# Reading an antibody interface with ThsB

The starting design is an antibody Fv whose heavy-chain and light-chain loops sit around a helical stretch of its target, the TIR-like domain of the bacterial Thoeris protein ThsB.

Starting design: VH: QVQLQHSGGGLEQPGGSLRISCAASGFSVSDYLMSWVRQAPGKGLQWVSTITSDGSLTHYADSVRGRFTVSRDTSKNMVYLQMNSLRVEDTALYYCVKYSRGTLFWGQGTLVTVSS VL: DIQMTQSPATLSVSPGETVTLSCRASQSVFSYLAWYRHKAGQAPMILVSGASTRASGAPARFSGSGYGTEFTLTITSLQSEDFAVYYCLQYNAAPFTFGQGTKVEVK

Target: MAAKKRVFISFDYDNDEGVKIMLAGQAKLPDSPFDFTDASVKEHLTGDWKDKVKRRMDNIDVVVVLCGTKTDKAAGVAAELTIAKEKNKEYFLLAAYSDKTCVKPTSASSSDKMYKWTWDNLKSLIGGGR

Here is the predicted structure of the unmutated complex.
């Protein structure tokens, strides 16, 4: 078993708290490949906030972007993904809901795939599968 | 007004099964995290399980994982807890709760007693 | 699961006093921390969410502070209805976990 990955959960703070709570809970499962290390906070898109996110990402192996129904309007998620790309962090997009149309953050490229949230997919994605 | 009406509690033997339920009014269970919380006699509050607003994800306390199943019926605005392989330590007053931004909204609870 | 440890277990105080209750998490819960007052026979009442945001309907005498693993609830000028059990709750990760409670009782 490889060492657990340190994960930052990027999510729409105002709309998708429930799914962040559940993803963080999956980190506690016995066969979890990851530790929940950090997550989005309330958006205050100032230079100080962005600098703090950059420093927090120094402790992160992979960024998980939870894509909900309004994630394209979540400026904080867009900024966090931009910073992850600037720092050359591994990341992937995860659909937050199975019964809703989930959308990518505005900073995602057309080639960024949004993956279905299953335990098997999550374990593969954390391990580097794309 | 938020109301949560419980039913299904009772007496069971260790190893037995029981299904408890919660009828919600004043809100739709499809819009909120719904949870079960229990309080054993003379003990504090213990979180049991949670189901997401779309029903796609569930989580369980370690002590009940593999034995209990949370589910819902959105057409009836109901939440259920199927309790299998019951143990004496599962004896408690079980509450269905609506979660919203750190606030719990509670029903009256239903008593589950597990004894031989 | 994230363990929440409250201290003290019991406080014996007089009406009108100011008290501070503590809650420690076994790992960071950031600001996802709520405080509840629980009187026997009633549903728990939310006092504070987000570690420091007083809940709508909660009396002004309640204030919360903290971040990460260390949190406090301060009650100024205790009233008769404040003699109850107080719980902290982390809601950062499922399963949510409560502290074991602090009982505030009349001296």
């Amino acid at each position: 078993m490889a060492a657990k990955k340190r994960v930052f959960i990027s999510f729409d703070y105002d709309n998708d708290e429930g799914v962040k709570i559940m993803l963080a809970g999956q980190a506690k499962l016995p066969d979890s490949p990851f530790d929940f290390t950090d997550a989005s906070v309330k958006e205050h898109l100032t230079g100080d906030w962005k600098d703090k996110v950059k420093r927090r990402m120094d402790n992160i192996d992979v960024v998980v972007v939870l894509c909900g129904t309004k994630t394209d309007k979540a400026a904080g998620v867009a900024a966090e993904l931009t910073i992850a790309k600037e720092k050359n962090k591994e990341y992937f997009l995860l659909a937050a809901y199975s019964d809703k149309t989930c959308v990518k953050p505005t900073s995602a490229s057309s080639s960024d795939k949004m993956y279905k949230w299953t335990w098997d997919n999550l374990k593969s994605l954390i391990g580097g599968g794309r | 007004q938020v109301q949560l009406q419980h039913s299904g509690g009772g007496l069971e033997q260790p190893g037995g099964s029981l299904r408890i339920s919660c009828a919600a009014s004043g809100f739709s269970v499809s819009d909120y995290l719904m949870s079960w919380v229990r309080q054993a006699p003379g003990k504090g509050l213990q979180w049991v399980s949670t189901i997401t607003s779309d029903g796609s994800l569930t989580h369980y306390a370690d002590s009940v994982r593999g034995r209990f199943t949370v589910s819902r019926d959105t057409s009836k605005n109901m939440v259920y807890l199927q309790m299998n392989s019951l143990r004496v330590e599962d004896t408690a007053l079980y509450y269905c709760v609506k979660y919203s931004r750190g606030t719990l909204f509670w029903g009256q609870g239903t008593l589950v007693t597990v004894s031989s | 699961d994230i363990q929440m440890t409250q201290s003290p277990a019991t406080l014996s105080v007089s009406p009108g006093e100011t008290v501070t209750l503590s809650c420690r998490a076994s790992q960071s819960v950031f600001s996802y921390l709520a405080w509840y007052r629980h009187k026997a026979g009633q549903a728990p009442m939310i006092l504070v969410s987000g570690a420091s945001t007083r809940a709508s309907g909660a009396p002004a005498r309640f204030s919360g502070s903290g971040y990460g693993t260390e949190f406090t609830l301060t009650i100024t000028s205790l009233q008769s209805e404040d003699f109850a059990v107080y719980y902290c709750l982390q809601y950062n990760a499922a399963p949510f976990t409560f502290g074991q409670g602090t009982k505030v009782e009349v001296k």

Residues are numbered sequentially along each chain, not by an antibody scheme, and those without a chain label belong to the target. All structures and outcomes here are computed predictions, not laboratory measurements.

Heavy-chain Thr50, Thr52, Leu57 and His59 gather around Met22, while heavy-chain Tyr99 and light-chain Phe96 meet Ile21. Light-chain Tyr32 lies against Tyr13, Glu17 and Lys20, and light-chain Phe30 and Asn92 reach Phe36. Each candidate is compared with the working design, the best so far, which is initially this Fv.

## The light-chain loops and CDR-H2

Q: What follows from light-chain Y32H/F96Y?

A: A large predicted loss. Tyr32 in CDR-L1 gives up its broad ring for a smaller, more polar one, and Phe96 in CDR-L3 gains a hydroxyl beside hydrophobic Ile21. Either could disturb the fit, but the candidate cannot be placed reliably, so its contacts are unknown.

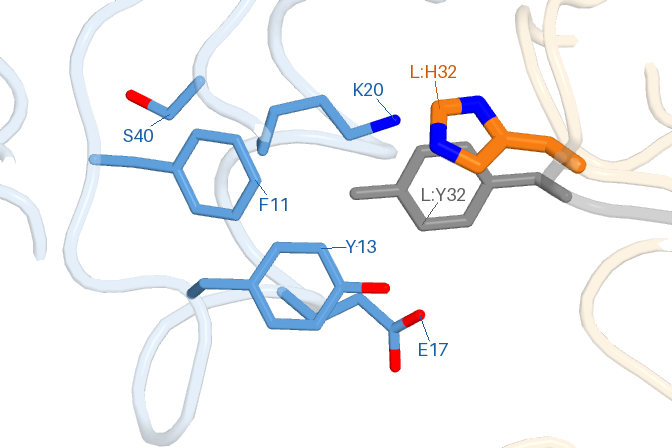
Light-chain Y32H overlaid on the earlier pose near Tyr13, Glu17 and Lys20, with the old side chain gray, the new one orange and target residues blue. Only one of the repeated predictions is pictured each time, with dashes for its possible hydrogen bonds; some don't hold up in repeat predictions, and the text doesn't count them.

Q: How does heavy-chain L57R fare with light-chain Y32E?

A: The pair is predicted to strengthen binding and becomes the working design. Arg57 in CDR-H2 keeps leucine's contacts with Met22 and Trp117 and adds a hydrogen bond to the Trp117 backbone. Light-chain Glu32 loses the tyrosine's packing and brings a negative charge close to Glu17. The new bond may help, but the contacts offer no reason to favor the glutamate.

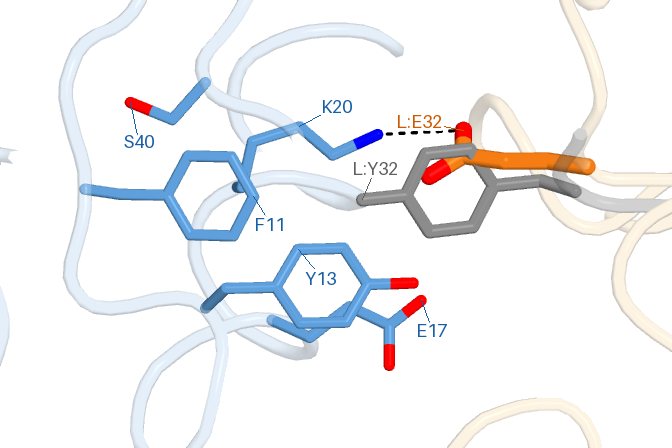
Light-chain Y32E, shown with Tyr13, Glu17 and Lys20.

Q: What happens with heavy-chain T50V and light-chain F96Y?

A: Predicted binding weakens sharply, and no dependable pose emerges. Heavy-chain Thr50 only grazes Met22 in the working design, and valine swaps its hydroxyl for a methyl. Light-chain F96Y has now appeared in two large losses, suggesting that a hydroxyl suits the Ile21 contact poorly, though it is never tested alone.

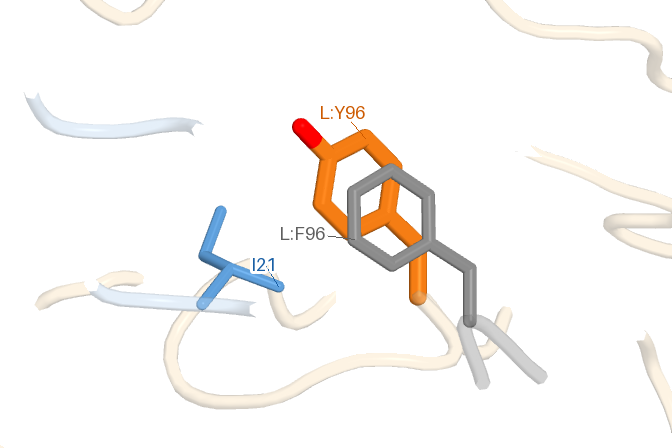
Light-chain F96Y beside Ile21.

## The heavy-chain loops and CDR-L3

Q: What is the effect of heavy-chain D54Q/R101I?

A: It is predicted to diminish binding greatly, leaving the pose uncertain. In the working design, Asp54 in CDR-H2 hydrogen-bonds to the Ser98 backbone, and Arg101 in CDR-H3 to the Asp14 backbone. Glutamine removes a like charge near Asp99 but is longer than aspartate, while isoleucine's side chain cannot donate a hydrogen bond. Both links may be at risk.

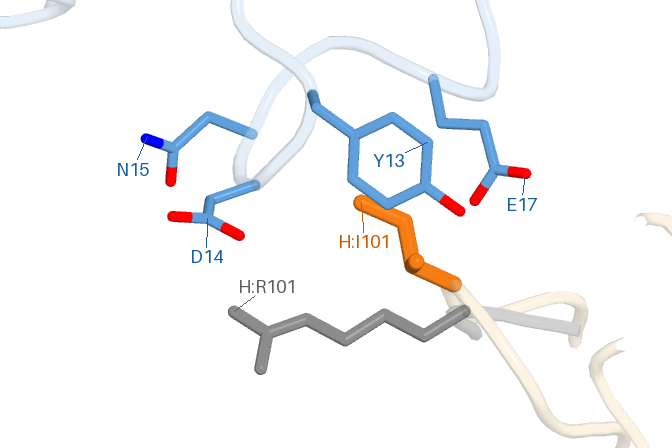
Heavy-chain R101I overlaid on the earlier pose near Asp14, Asn15 and Glu17.

Q: Where does heavy-chain L33M/R57S lead?

A: To a predicted loss. Leu33 in CDR-H1 rests against Gly18, Ile21 and Met22, whereas the more flexible Met33 holds no lasting contact. Heavy-chain Ser57 loses arginine's packing and bond at Trp117 and only brushes Met22. Thinner coverage of this hydrophobic surface is a plausible cause.

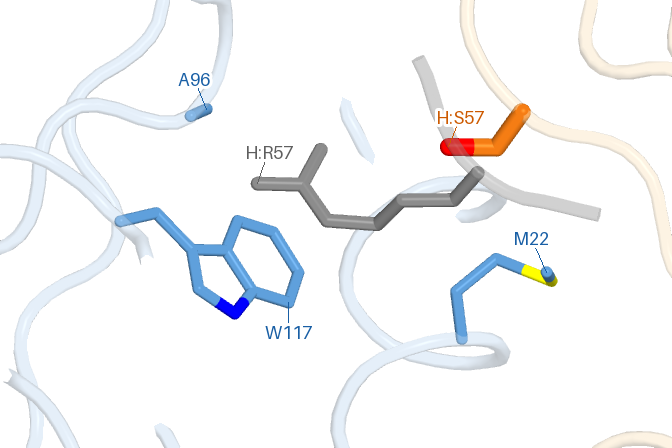
Heavy-chain R57S, shown with Met22 and Trp117.

Q: How does heavy-chain R101L combine with light-chain N92Y?

A: The outcome is a large predicted loss, with no trustworthy placement. Heavy-chain Leu101 lacks the donor groups arginine offers the Asp14 backbone. Light-chain Asn92 bonds to Lys20 through its backbone, which tyrosine could also do in principle, but a bulky ring might displace the loop.

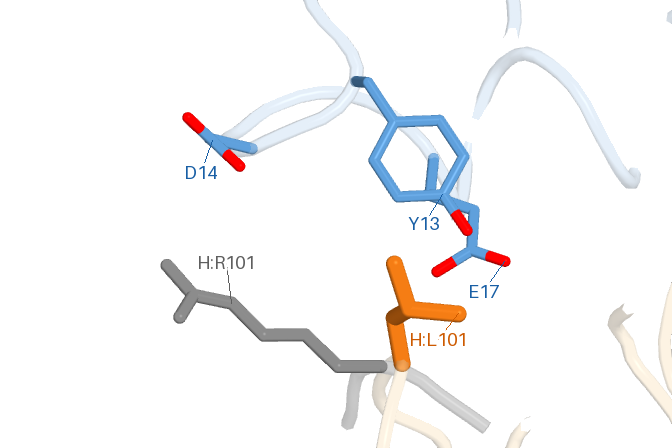
Heavy-chain R101L overlaid on the earlier pose near Tyr13, Asp14 and Glu17.

Q: What about heavy-chain R57S with light-chain A94T?

A: These replacements are predicted to weaken binding greatly. Light-chain Ala94 touches Ile21 and shares a backbone-to-backbone hydrogen bond with it, a close approach that may leave no room for branched threonine. Heavy-chain Ser57 also shortens the reach toward Trp117. The earlier Ser57 candidate keeps a readable pose and this one does not, which casts suspicion on the threonine.

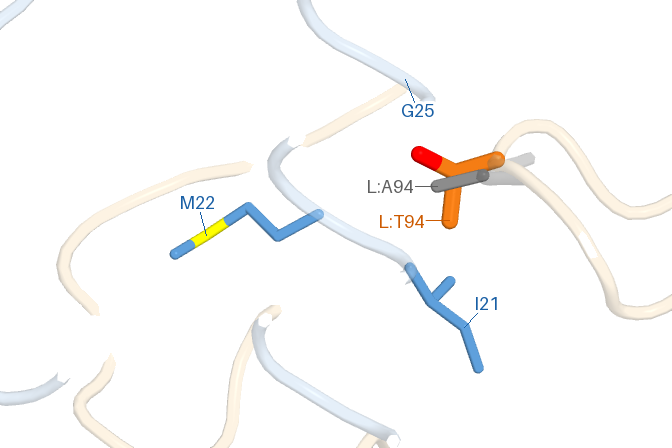
Light-chain A94T, shown with Ile21, Met22 and Gly25.

Q: What does heavy-chain L33N/R101K do?

A: It brings a steep predicted loss and an unresolved pose. Asn33 puts a polar amide where leucine covers Gly18, Ile21 and Met22. Lys101 keeps the positive charge but lacks the reach and flat bonding group that arginine presents to Asp14. Either change could be responsible.

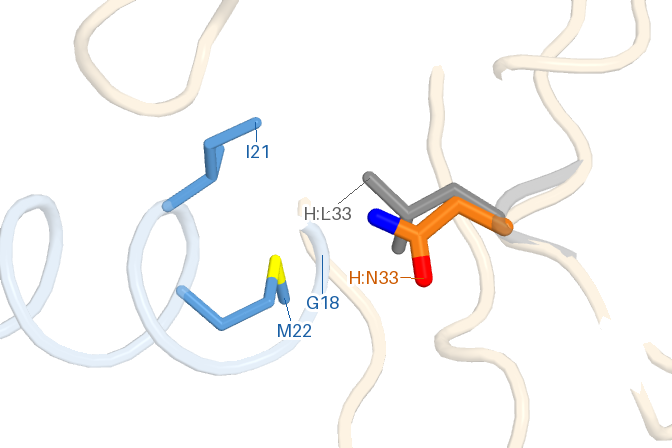
Heavy-chain L33N overlaid on the earlier pose near Gly18, Ile21 and Met22.

## Along the light-chain edge

Q: How does light-chain Q27E/F30K turn out?

A: Binding is predicted to diminish sharply. In CDR-L1, Gln27 hydrogen-bonds to Lys28, and Phe30 lies against Phe36 and Asp38. Glutamate and lysine look like charge partners for Lys28 and Asp38, but no reliable pose supports those pairings. Losing the aromatic contact with Phe36 may cost more than the charges return.

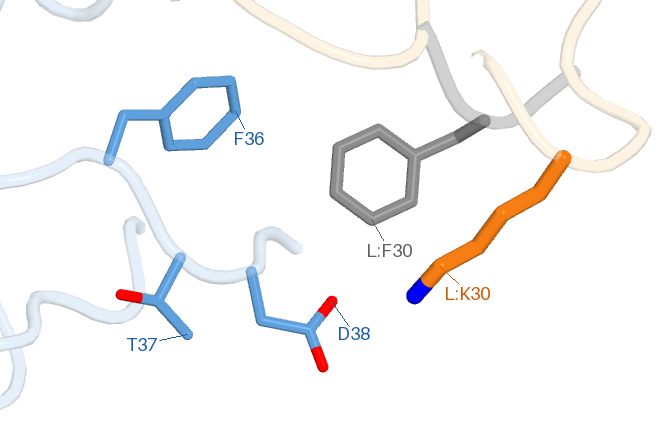
Light-chain F30K overlaid on the earlier pose near Phe36, Thr37 and Asp38.

Q: What comes of light-chain E32P/A94N?

A: A large predicted loss, with the Fv's position left in doubt. Pro32 removes the like charge near Glu17 but constrains the backbone and may reshape CDR-L1. Asn94 adds bulk and polarity where alanine fits closely against Ile21.

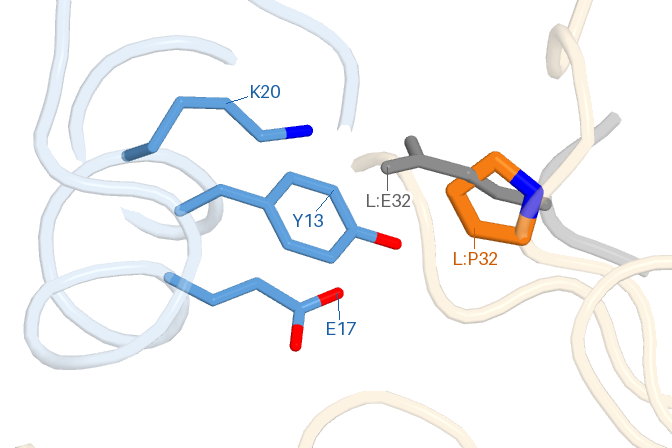
Light-chain E32P overlaid on the earlier pose near Tyr13, Glu17 and Lys20.

## Around Met22 and Phe36

Q: How does heavy-chain T52S fare with light-chain N92L?

A: The pair is predicted to boost binding and is carried forward as the working design. Heavy-chain Ser52 still meets Met22 despite losing a methyl. Light-chain Leu92 keeps the backbone bond to Lys20 and restores a Phe36 contact that asparagine makes at the start but lacks in the preceding working design. Leucine's hydrophobic fit against the ring is a plausible contributor, although the replacements are not separated.

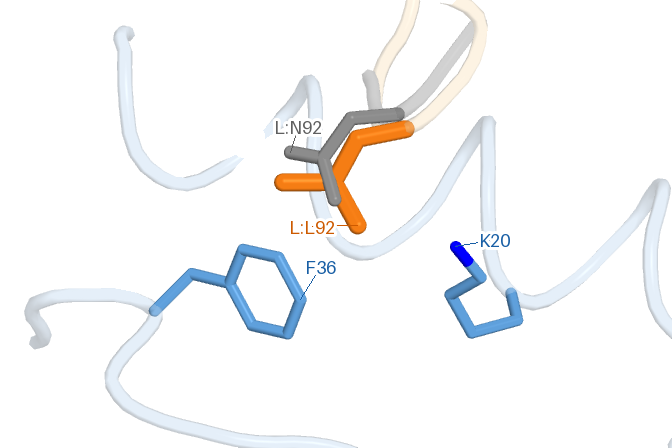
Light-chain N92L, shown with Lys20 and Phe36.

Q: What is the result of heavy-chain R57L/T103S?

A: A predicted gain, making this the working design. Leu57, the original residue, contacts Met22 and Trp117 without arginine's hydrogen bond, so that bond appears dispensable. Neither threonine nor serine at 103 in CDR-H3 holds a stable target contact, and light-chain Ala94 loses its packing against Ile21. The contacts do not explain the gain.

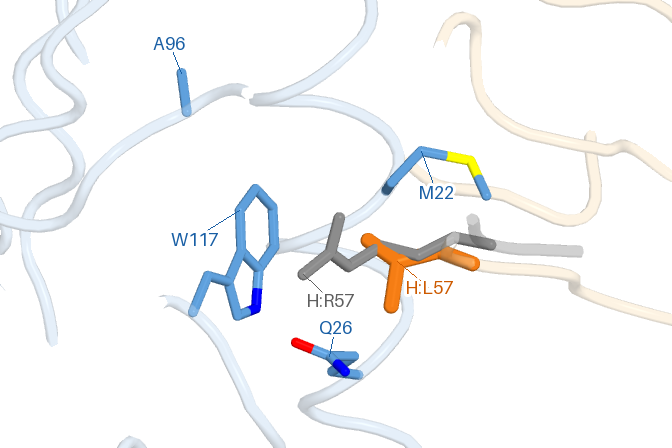
Heavy-chain R57L, shown with Met22, Gln26 and Trp117.

Q: What happens when heavy-chain T50W joins light-chain L92Y?

A: Predicted binding weakens greatly, and the complex has no convincing arrangement. Large rings replace heavy-chain Thr50, which sits against Met22, and light-chain Leu92, which meets Phe36 and bonds to Lys20. Crowding is plausible at either site, and both candidates with light-chain Tyr92 show large losses.

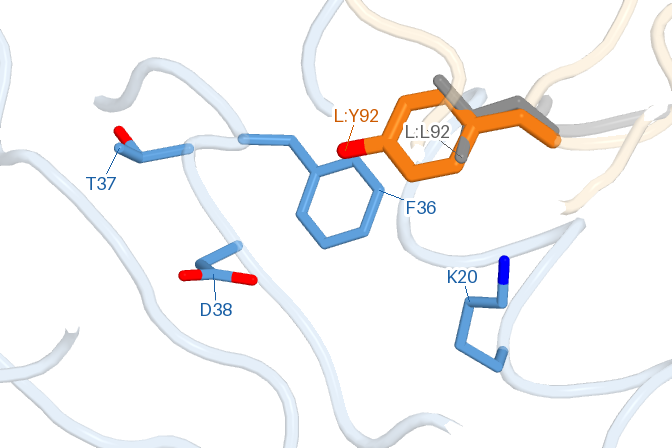
Light-chain L92Y, shown with Lys20, Phe36 and Asp38.

## Around Glu17 and Trp117

Q: What follows from heavy-chain Y99K with light-chain F96L?

A: They are predicted to diminish binding. Tyr99 in CDR-H3 hydrogen-bonds to Glu17 and lies against both Glu17 and Ile21, while Lys99 offers only a salt bridge to Glu17. Light-chain Leu96 scarcely reaches Ile21, unlike phenylalanine. Elsewhere, heavy-chain Asp31 gains a salt bridge with Lys100, light-chain Glu32 bonds to Tyr13, and light-chain Tyr91 meets Glu17. These additions apparently cannot make up for the loss of two rings around Ile21.

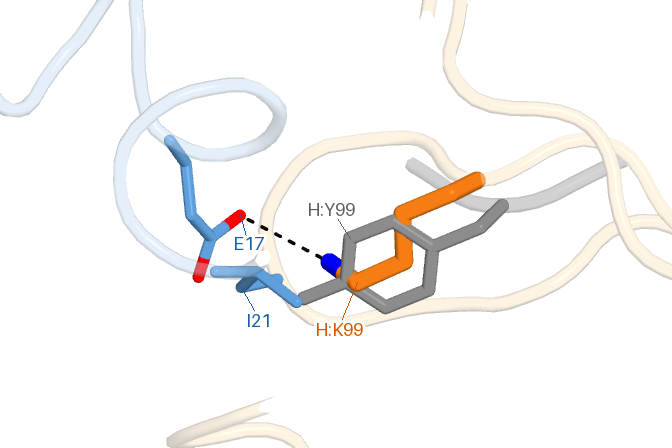
Heavy-chain Y99K, shown with Glu17 and Ile21.

Q: How does heavy-chain L57T/Y99H compare?

A: It gives a predicted loss. Thr57 still touches Trp117 but loses Met22, and His99 keeps none of tyrosine's steady contacts with Glu17 and Ile21. Both side chains may simply be too short to span their sites.

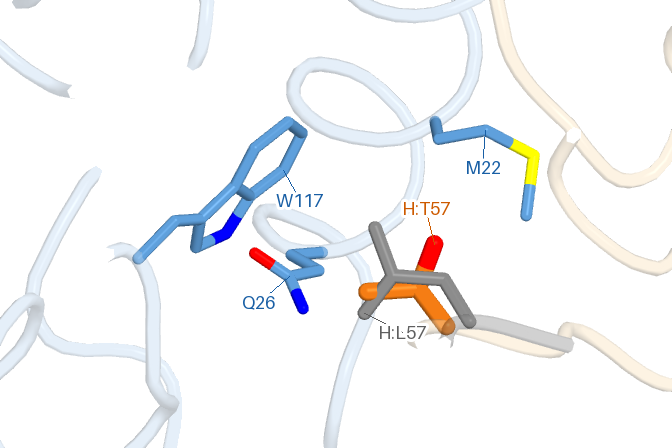
Heavy-chain L57T, shown with Met22 and Trp117.

Q: What does heavy-chain L57Y do alongside light-chain E32L?

A: The combination is predicted to weaken binding sharply. Heavy-chain Tyr57 touches Trp117 and bonds to its backbone but gives up Met22. Light-chain Leu32 removes the like charge near Glu17 yet only skims Glu17 and Lys20, and light-chain Phe30 loses its Asp38 contact. The lost packing may matter, though neither replacement can be singled out.

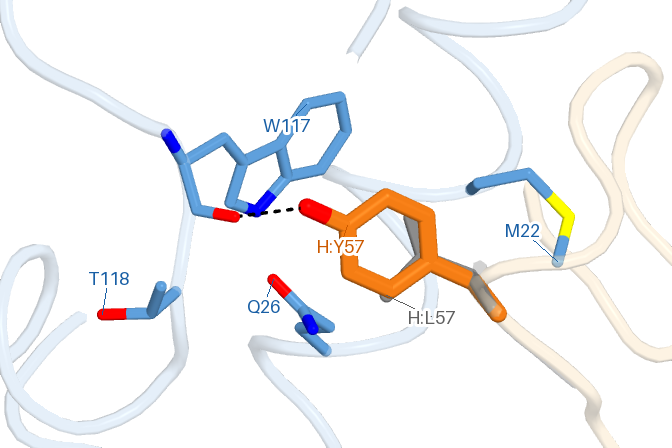
Heavy-chain L57Y, shown with Met22, Gln26 and Trp117.

## The whole interface

The best design overall carries heavy-chain T52S/T103S and light-chain Y32E/N92L, with heavy-chain position 57 back at leucine. It shows a large predicted gain over the start, and its modelled interface is moderately confident.

Final design: VH: QVQLQHSGGGLEQPGGSLRISCAASGFSVSDYLMSWVRQAPGKGLQWVSTISSDGSLTHYADSVRGRFTVSRDTSKNMVYLQMNSLRVEDTALYYCVKYSRGSLFWGQGTLVTVSS VL: DIQMTQSPATLSVSPGETVTLSCRASQSVFSELAWYRHKAGQAPMILVSGASTRASGAPARFSGSGYGTEFTLTITSLQSEDFAVYYCLQYLAAPFTFGQGTKVEVK

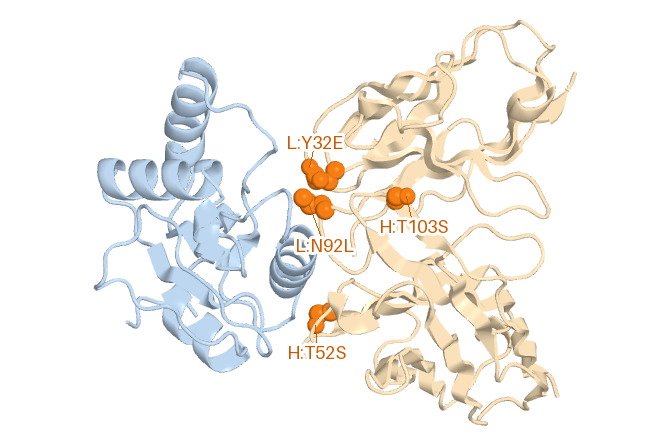
The final complex, with the target pale blue, the binder pale orange and side chains that differ from the start as orange spheres.

Because every candidate pairs two replacements, preferences at individual positions remain inferences. The predictions chiefly favor close coverage of Ile21 and Met22: heavy-chain Leu33 over both, the rings of heavy-chain Tyr99 and light-chain Phe96 against Ile21, and small residues at heavy-chain 50 and 52 beside Met22. Heavy-chain 57 does best spanning Met22 and Trp117, as leucine and arginine do. At Phe36, the favored partners are light-chain Phe30 and Leu92.

Hydrogen bonds surround this core. Heavy-chain Asp54, His59, Tyr99 and Arg101 bond to Ser98, Met22, Glu17 and Asp14, respectively. Light-chain Gln27 bonds to Lys28, and the backbones of light-chain Leu92 and Ala94 bond to Lys20 and Ile21. Light-chain Glu32 is retained despite its nearness to Glu17, for reasons the contacts leave unclear.

The predictions discourage large rings at heavy-chain 50 or light-chain 92, enlarging light-chain Ala94, adding a hydroxyl to light-chain Phe96, and replacing heavy-chain Leu33 or Arg101. Above all, they disfavor giving up hydrophobic coverage, even in exchange for a new salt bridge or hydrogen bond.